Nanobody variants against a Schlafen AlbA-2 domain

A loop leucine on the target, a Schlafen AlbA-2 domain-containing protein, offered a binder both a greasy side chain to lean on and a backbone to hydrogen-bond with. Beside it ran a helix mixing hydrophobic residues with glutamates. The structures here were modeled, so every effect on binding should be read as a prediction, not a measurement.

The target sequence was: MDQKQLLEIIEEGESEGAEFKKSTAQLEKGLRAICAFLNHKGGAVYFGIDNKTLVGQQVSDPTLRSISQKVRQKIKPEITPEITVHGDGREKIIKVAGF

The starting nanobody was: QVQLVESGGGLVQAGGSLRLSCAASGWTFGISAMGWFRQAQGKEREFVATIKIVKGKTYYTNSVKGRFTISRDDATNTVYLQMNSLKPEDTAIYYCAAQTRAIKSTTFGEDDFDYWGQGTQVTVSS

Here is the predicted structure of the unmutated complex.
Amino acid sequence: MDQKQLLEIIEEGESEGAEFKKSTAQLEKGLRAICAFLNHKGGAVYFGIDNKTLVGQQVSDPTLRSISQKVRQKIKPEITPEITVHGDGREKIIKVAGF
Amino acid sequence: QVQLVESGGGLVQAGGSLRLSCAASGWTFGISAMGWFRQAQGKEREFVATIKIVKGKTYYTNSVKGRFTISRDDATNTVYLQMNSLKPEDTAIYYCAAQTRAIKSTTFGEDDFDYWGQGTQVTVSS
């Protein structure tokens, strides 16, 4: 996913398949959104977005492992989430998708 | 943090042309639009032109339509303002500005832009 694609998603806003959170500090709220998306056609939560602005967050291997572990723990029946990282600098956007 | 550096200003005769450049650095991934404003002596800063990153749409104030062209080089995060058929009333300090909110708005005021350059002087002599 490139910059233009991400900006277009942000311009369209939150929907039945897209949710934005400032950081993975709100991971549990993000996972509740994924549960709701899975009742329909699935969707994604994007971390690093605040008030339509790409603010980014720090991303490390522990960050990604924690997301994977929380998804397995909190979302039933168990899914294998798509977890991807986007950005061209030190700060990143994390996309967590389930379908 | 975004830093903007303008260049290309100067003195030019009426009817002439100038090309302004604005190089963006820092957190450029978050830029949603870049544009130009100008401030003539004794006047408020006014909108000139904007280019949005999404789809590359451009917007101009009426007084410059057909004479000015805004463009962007994605690879270098540099925005240009080609100014043709210059008039004495185009004399101003020209400021580069960057927006970091990804909104659908088609109108552009100063409050819609979060980062500003230091400005470059354009003087058009009669």

With each chain numbered sequentially, that leucine was L54. The nanobody's CDR1 loop lay against it, CDR2 rested on the helix, and CDR3 reached the target's I10 and K52. Each mutant was made from the template, meaning the best design up to that point.

Mutant 1. F29Y, in CDR1, was predicted to bind far more weakly than the starting template. The phenylalanine had nestled among the target's Q3, L6, L54 and G87, with its backbone hydrogen-bonded to Q3. Tyrosine added only a hydroxyl, yet no reliable complex emerged, suggesting that this template could not accommodate the polar tip.

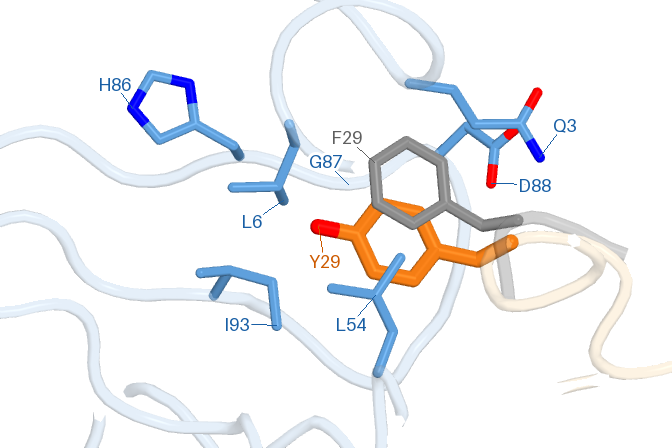
F29Y overlaid on the template's pose, with the old side chain gray, the new one orange, and target residues including Q3, L6, L54 and G87 blue. These views use one predicted model apiece and draw its polar contacts as dashes; the text goes by what most predictions agree on, which may be fewer bonds.

Mutant 2. V54K, in CDR2, ranked far worse. Valine had sat against L7, E8 and E11 of the target helix, whereas the mutant could not be placed with confidence. A lysine might seem a natural partner for those glutamates, but the spot probably called for compact, nonpolar packing.

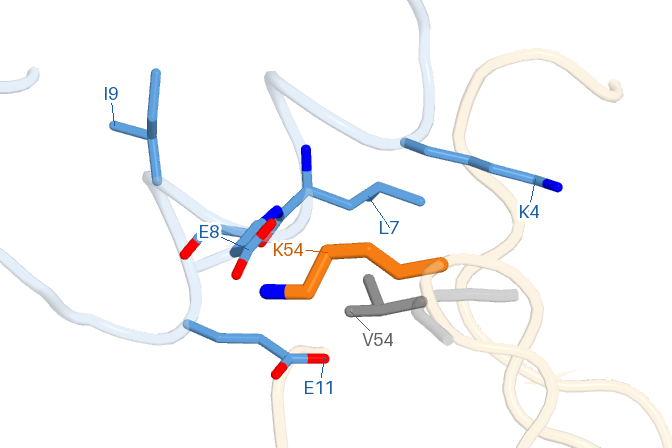
V54K superimposed on the template's pose, near target L7, E8 and E11.

Mutant 3. With W27R, predicted binding was much weaker. This CDR1 tryptophan had touched the target's L54 and E91 and hydrogen-bonded to the L54 backbone. Arginine left the binding mode uncertain, so any attraction to E91 apparently could not replace the broad indole ring.

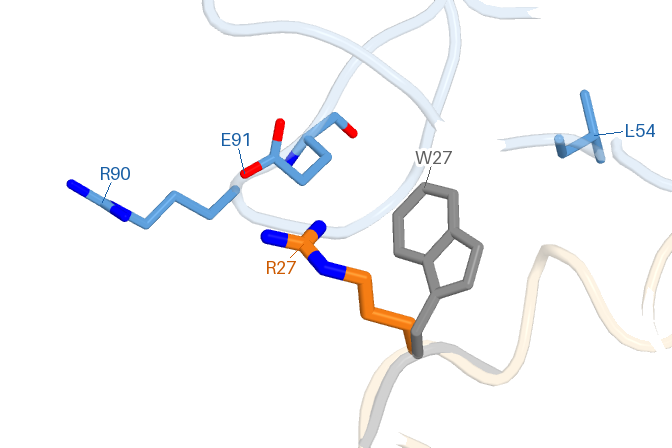
W27R overlaid on the template's pose, with target L54, R90 and E91.

Mutant 4. F29S was expected to reduce affinity sharply. Serine removed the ring that had lain against the target's L6 and L54, and no dependable pose remained. A small polar group presumably left that hydrophobic surface uncovered.

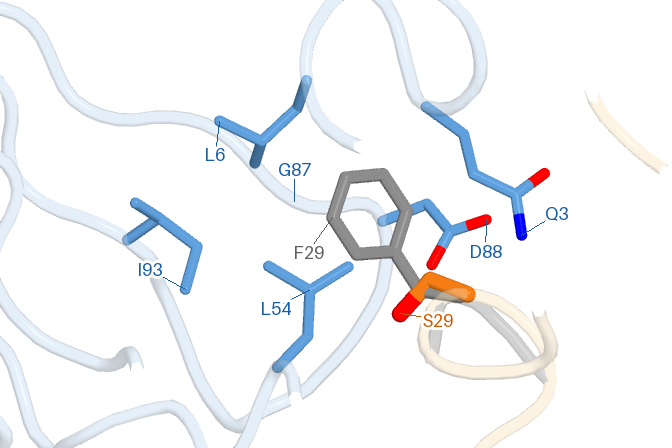
F29S placed in the template's pose, among target Q3, L6, L54 and G87.

Mutant 5. I103E, in CDR3, was predicted to bind worse. Isoleucine had leaned on the target's K52. Glutamate could in principle pair with that lysine, but the model settled on no clear arrangement, hinting that the useful contact had been with the lysine's hydrocarbon stem.

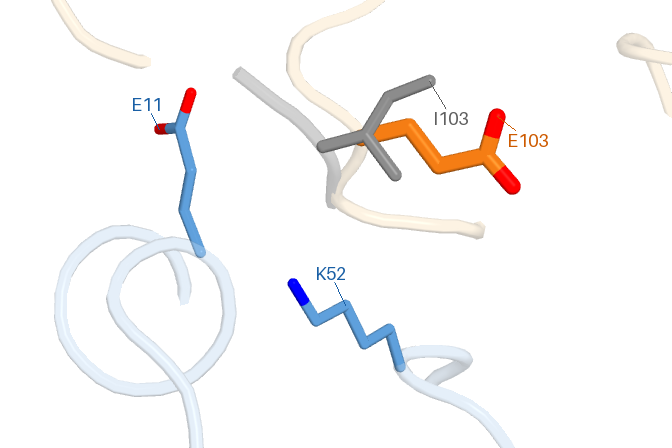
I103E beside target E11 and K52.

Mutant 6. For V54N, predicted binding was far weaker. Valine's contacts with the target's L7, E8 and E11 gave way to an unresolved interface. Asparagine is neutral and fairly small, so lysine's charge and length could not be the whole story; the loss of a branched hydrophobic group would explain both results.

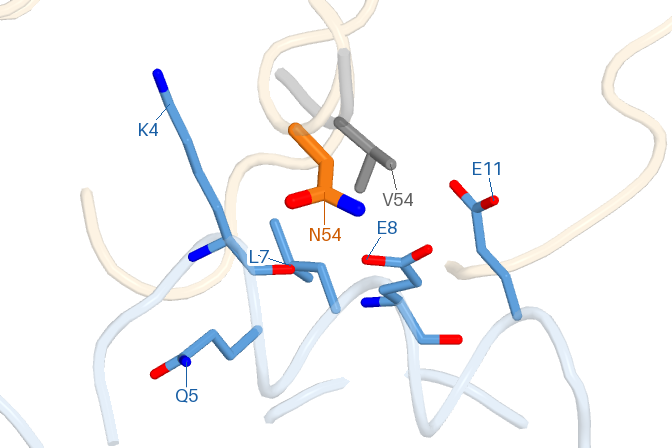
V54N laid over the template's pose, facing target L7, E8 and E11.

Mutant 7. F29L ranked much worse. Leucine kept the position hydrophobic, but gave no trustworthy fit where phenylalanine had met the target's Q3, L6, L54 and G87. The reach and flatness of a ring seemed to matter as well.

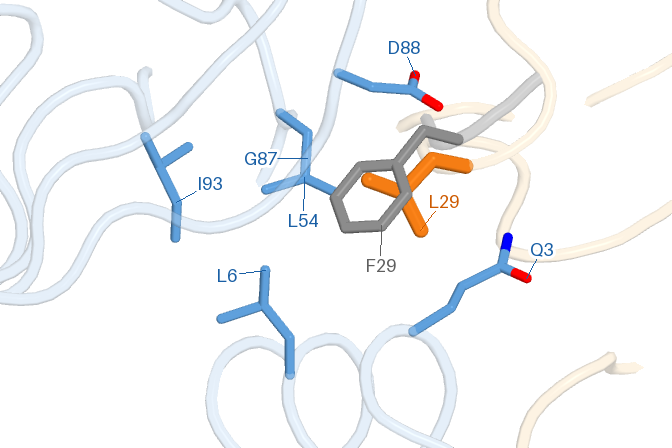
F29L with target Q3, L6, L54 and G87.

Mutant 8. T100R, in CDR3, was predicted to bind more tightly, and this mutant became the template. Threonine had only grazed the target's K52, T53 and L54, while arginine lay along T53 and hydrogen-bonded to the L54 backbone. Next door, the binder's R101 gained hydrogen bonds to the side chain and backbone of target N51, although the binder's K52 lost its salt bridge to target E11. A long hydrogen-bond donor probably helped by spanning a gap that threonine could not.

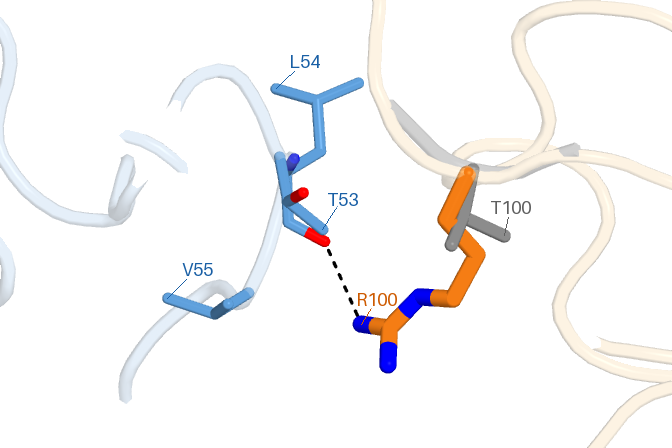
T100R alongside target T53, L54 and V55.

Mutant 9. A102Q ranked far worse than the new template. Alanine had tucked against the target's I10 while its backbone bonded to that of target K52. With glutamine, the docking became uncertain. Main chains that approach so closely likely leave little room for a longer side chain.

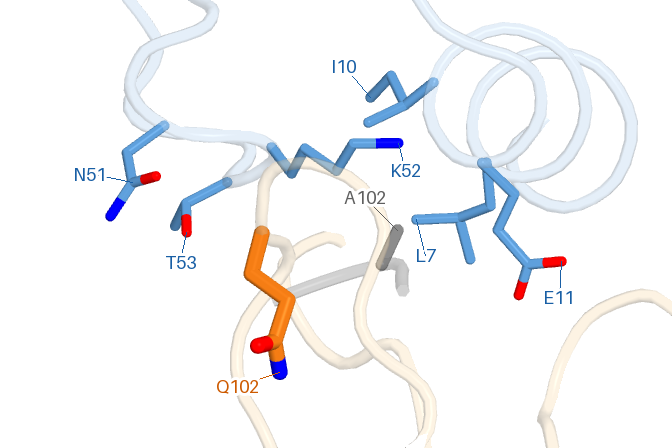
A102Q overlaid on the template's pose, near target I10, E11 and K52.

Mutant 10. S32W, in CDR1, was expected to reduce affinity greatly. Serine had contacted L7 on the target helix, and the tryptophan mutant found no convincing position. Its fused rings may have been too bulky for the space in this template.

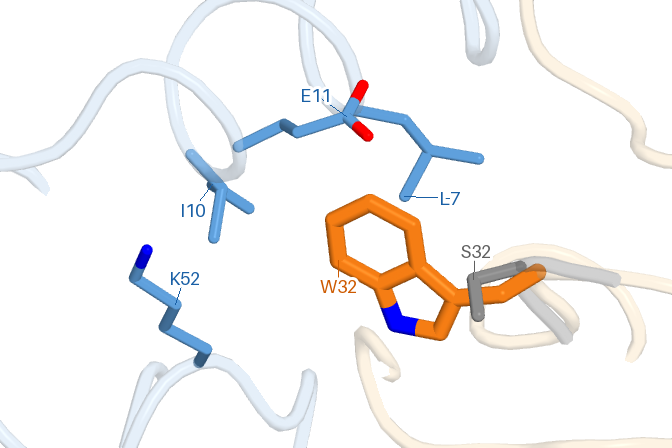
S32W with target L7, I10, E11 and K52.

Mutant 11. R101H was predicted to bind much more weakly. The arginine had supplied the hydrogen bonds to target N51, and histidine yielded no well-defined complex. Being shorter and mostly uncharged, it probably could not hold that loop in the same way.

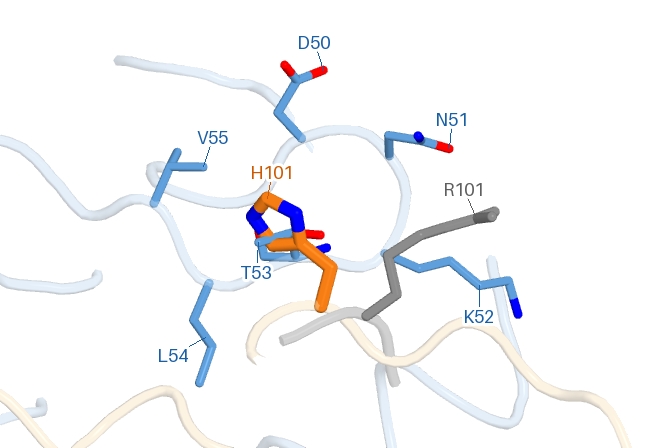
R101H superimposed on the template's pose, by target D50, N51 and K52.

Mutant 12. K55R, in CDR2, left predicted binding about the same. Lysine had scarcely reached the target's E8, whereas arginine formed a salt bridge with it. Exposed ion pairs often earn little because water competes for both partners, which may have applied here. The template kept its lysine.

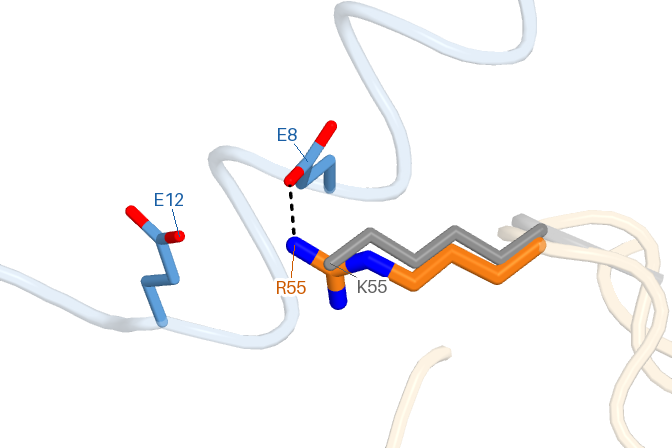
K55R opposite target E8 and E12.

Mutant 13. I103P ranked far worse. As with glutamate, the contact with target K52 was replaced by no credible pose. Proline also restricts the backbone, and it may have disturbed the neighboring main-chain bond made by the binder's A102.

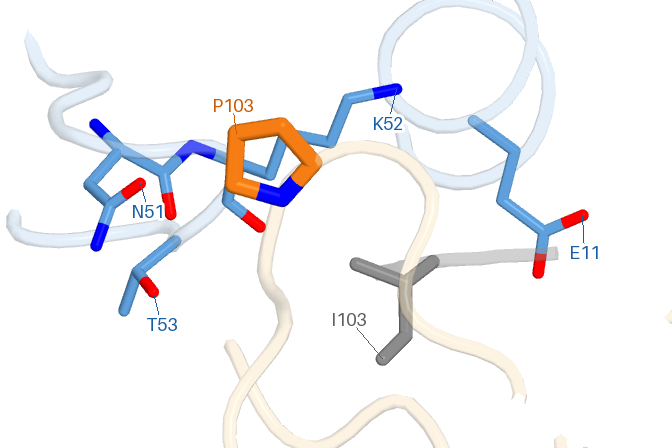
I103P laid over the template's pose, near target N51, K52 and T53.

Mutant 14. F29Y, now in the presence of R100, was predicted to bind far more tightly and was carried forward. Tyrosine kept the contacts with target Q3, L54 and G87, gave up L6, and added D88 and E91. It also hydrogen-bonded to the Q3 backbone, while the backbones of binder T28, Y29 and G30 all bonded to target E91. Around it, the binder's W27 traded target L54 for R90, and its T28 and I31 released target Q3. The same edit had ranked far worse in mutant 1, and the templates differed only by T100R. That arginine therefore seemed to allow CDR1 to settle in a way that suited tyrosine.

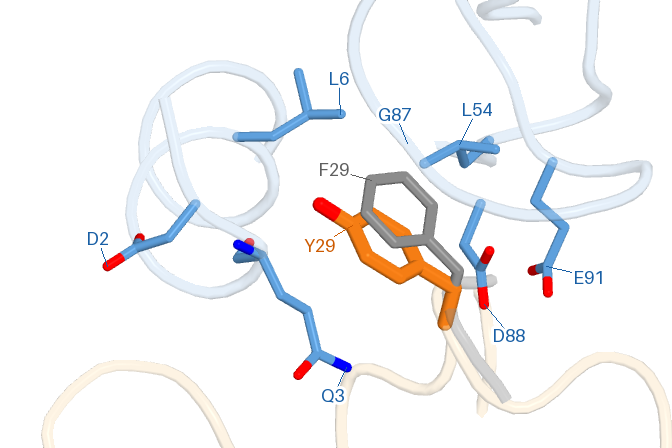
F29Y among target Q3, L54, G87, D88 and E91.

Mutant 15. V54K, retried on this template, was again predicted to bind far worse. Valine had been resting on the target's L7 and E8, and lysine once more gave no reliable placement. The apparent preference for a compact hydrophobic residue had survived the changes in the other loops.

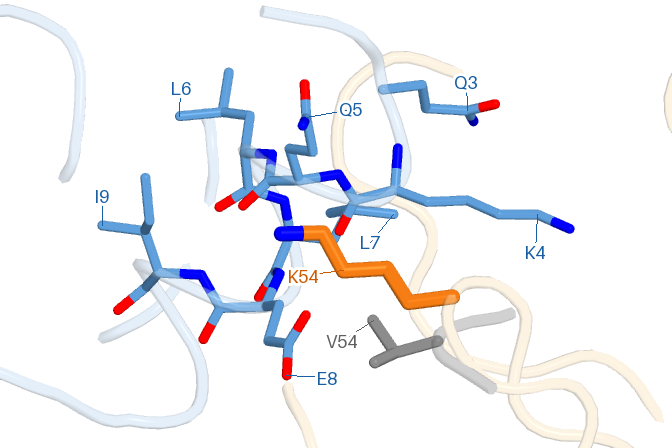
V54K overlaid on the template's pose, against target K4, L7 and E8.

Mutant 16. S32F was expected to enhance affinity, and it joined the template. Serine by now only brushed the target's L7, while phenylalanine covered L7, I10 and E11. The binder's V54 also picked up target E11, and its A102 packed against target K52. In exchange, the binder's I53 left target K4, and salt bridges present in the template's model, from binder K52 and K55 to target E11 and E8, disappeared. Covering the helix's nonpolar face apparently outweighed those losses. A single ring may have fitted where tryptophan did not, although tryptophan had been tried on an earlier template.

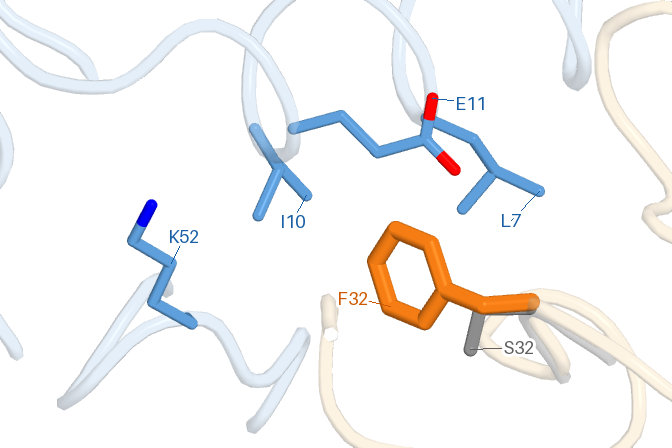
S32F beside target L7, I10, E11 and K52.

Mutant 17. With Y29G, predicted binding was far weaker. Glycine kept the backbone hydrogen bond to target Q3 but lost the ring's packing and the other bonds tyrosine had made. The binder's T28 also let go of target E91, and its I53 of target L7, suggesting that the ring had steadied the wider interface.

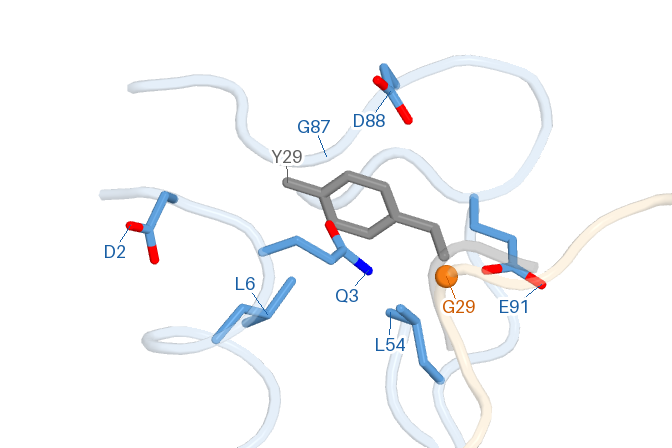
Y29G with target Q3, L54, G87, D88 and E91.

The best design overall was mutant 16, carrying F29Y+S32F+T100R. It ranked far better than the start, and its interface was modeled with confidence.

Its sequence was: QVQLVESGGGLVQAGGSLRLSCAASGWTYGIFAMGWFRQAQGKEREFVATIKIVKGKTYYTNSVKGRFTISRDDATNTVYLQMNSLKPEDTAIYYCAAQRRAIKSTTFGEDDFDYWGQGTQVTVSS

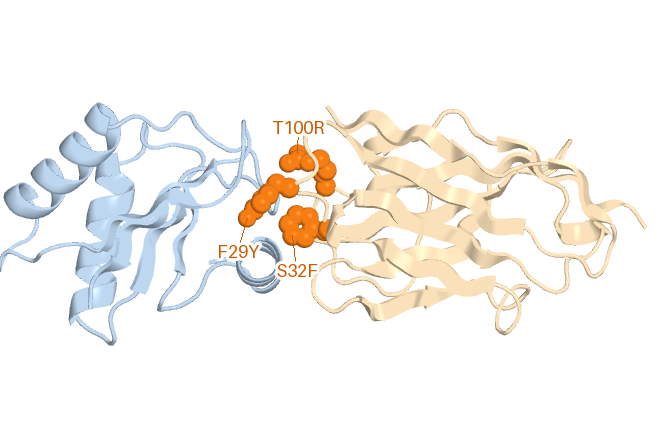
The final complex, with the target pale blue, the binder pale orange, and the side chains of F29Y+S32F+T100R as orange spheres.

So what did this target want from a binder? Around the target's L54 and E91, the predictions favored an aromatic ring at binder position 29, with tyrosine preferred only once arginine at 100 reached the L54 backbone. In the final model, that arginine also formed a salt bridge with target E91, which the binder's W27 lay against. Along the target helix, they favored hydrophobic cover from phenylalanine at 32 and valine at 54. In CDR3 they favored keeping the small A102, along with R101 and I103, though the latter pair were not among the final model's main contacts.

The predictions argued against removing the rings at binder positions 27 or 29, putting polar residues at 54, shortening 101, enlarging 102, or placing glutamate or proline at 103. Tryptophan at 32 also fared poorly where it was tried. Despite the target's many glutamates, close packing and backbone hydrogen bonds appeared to count for more than extra salt bridges to the helix.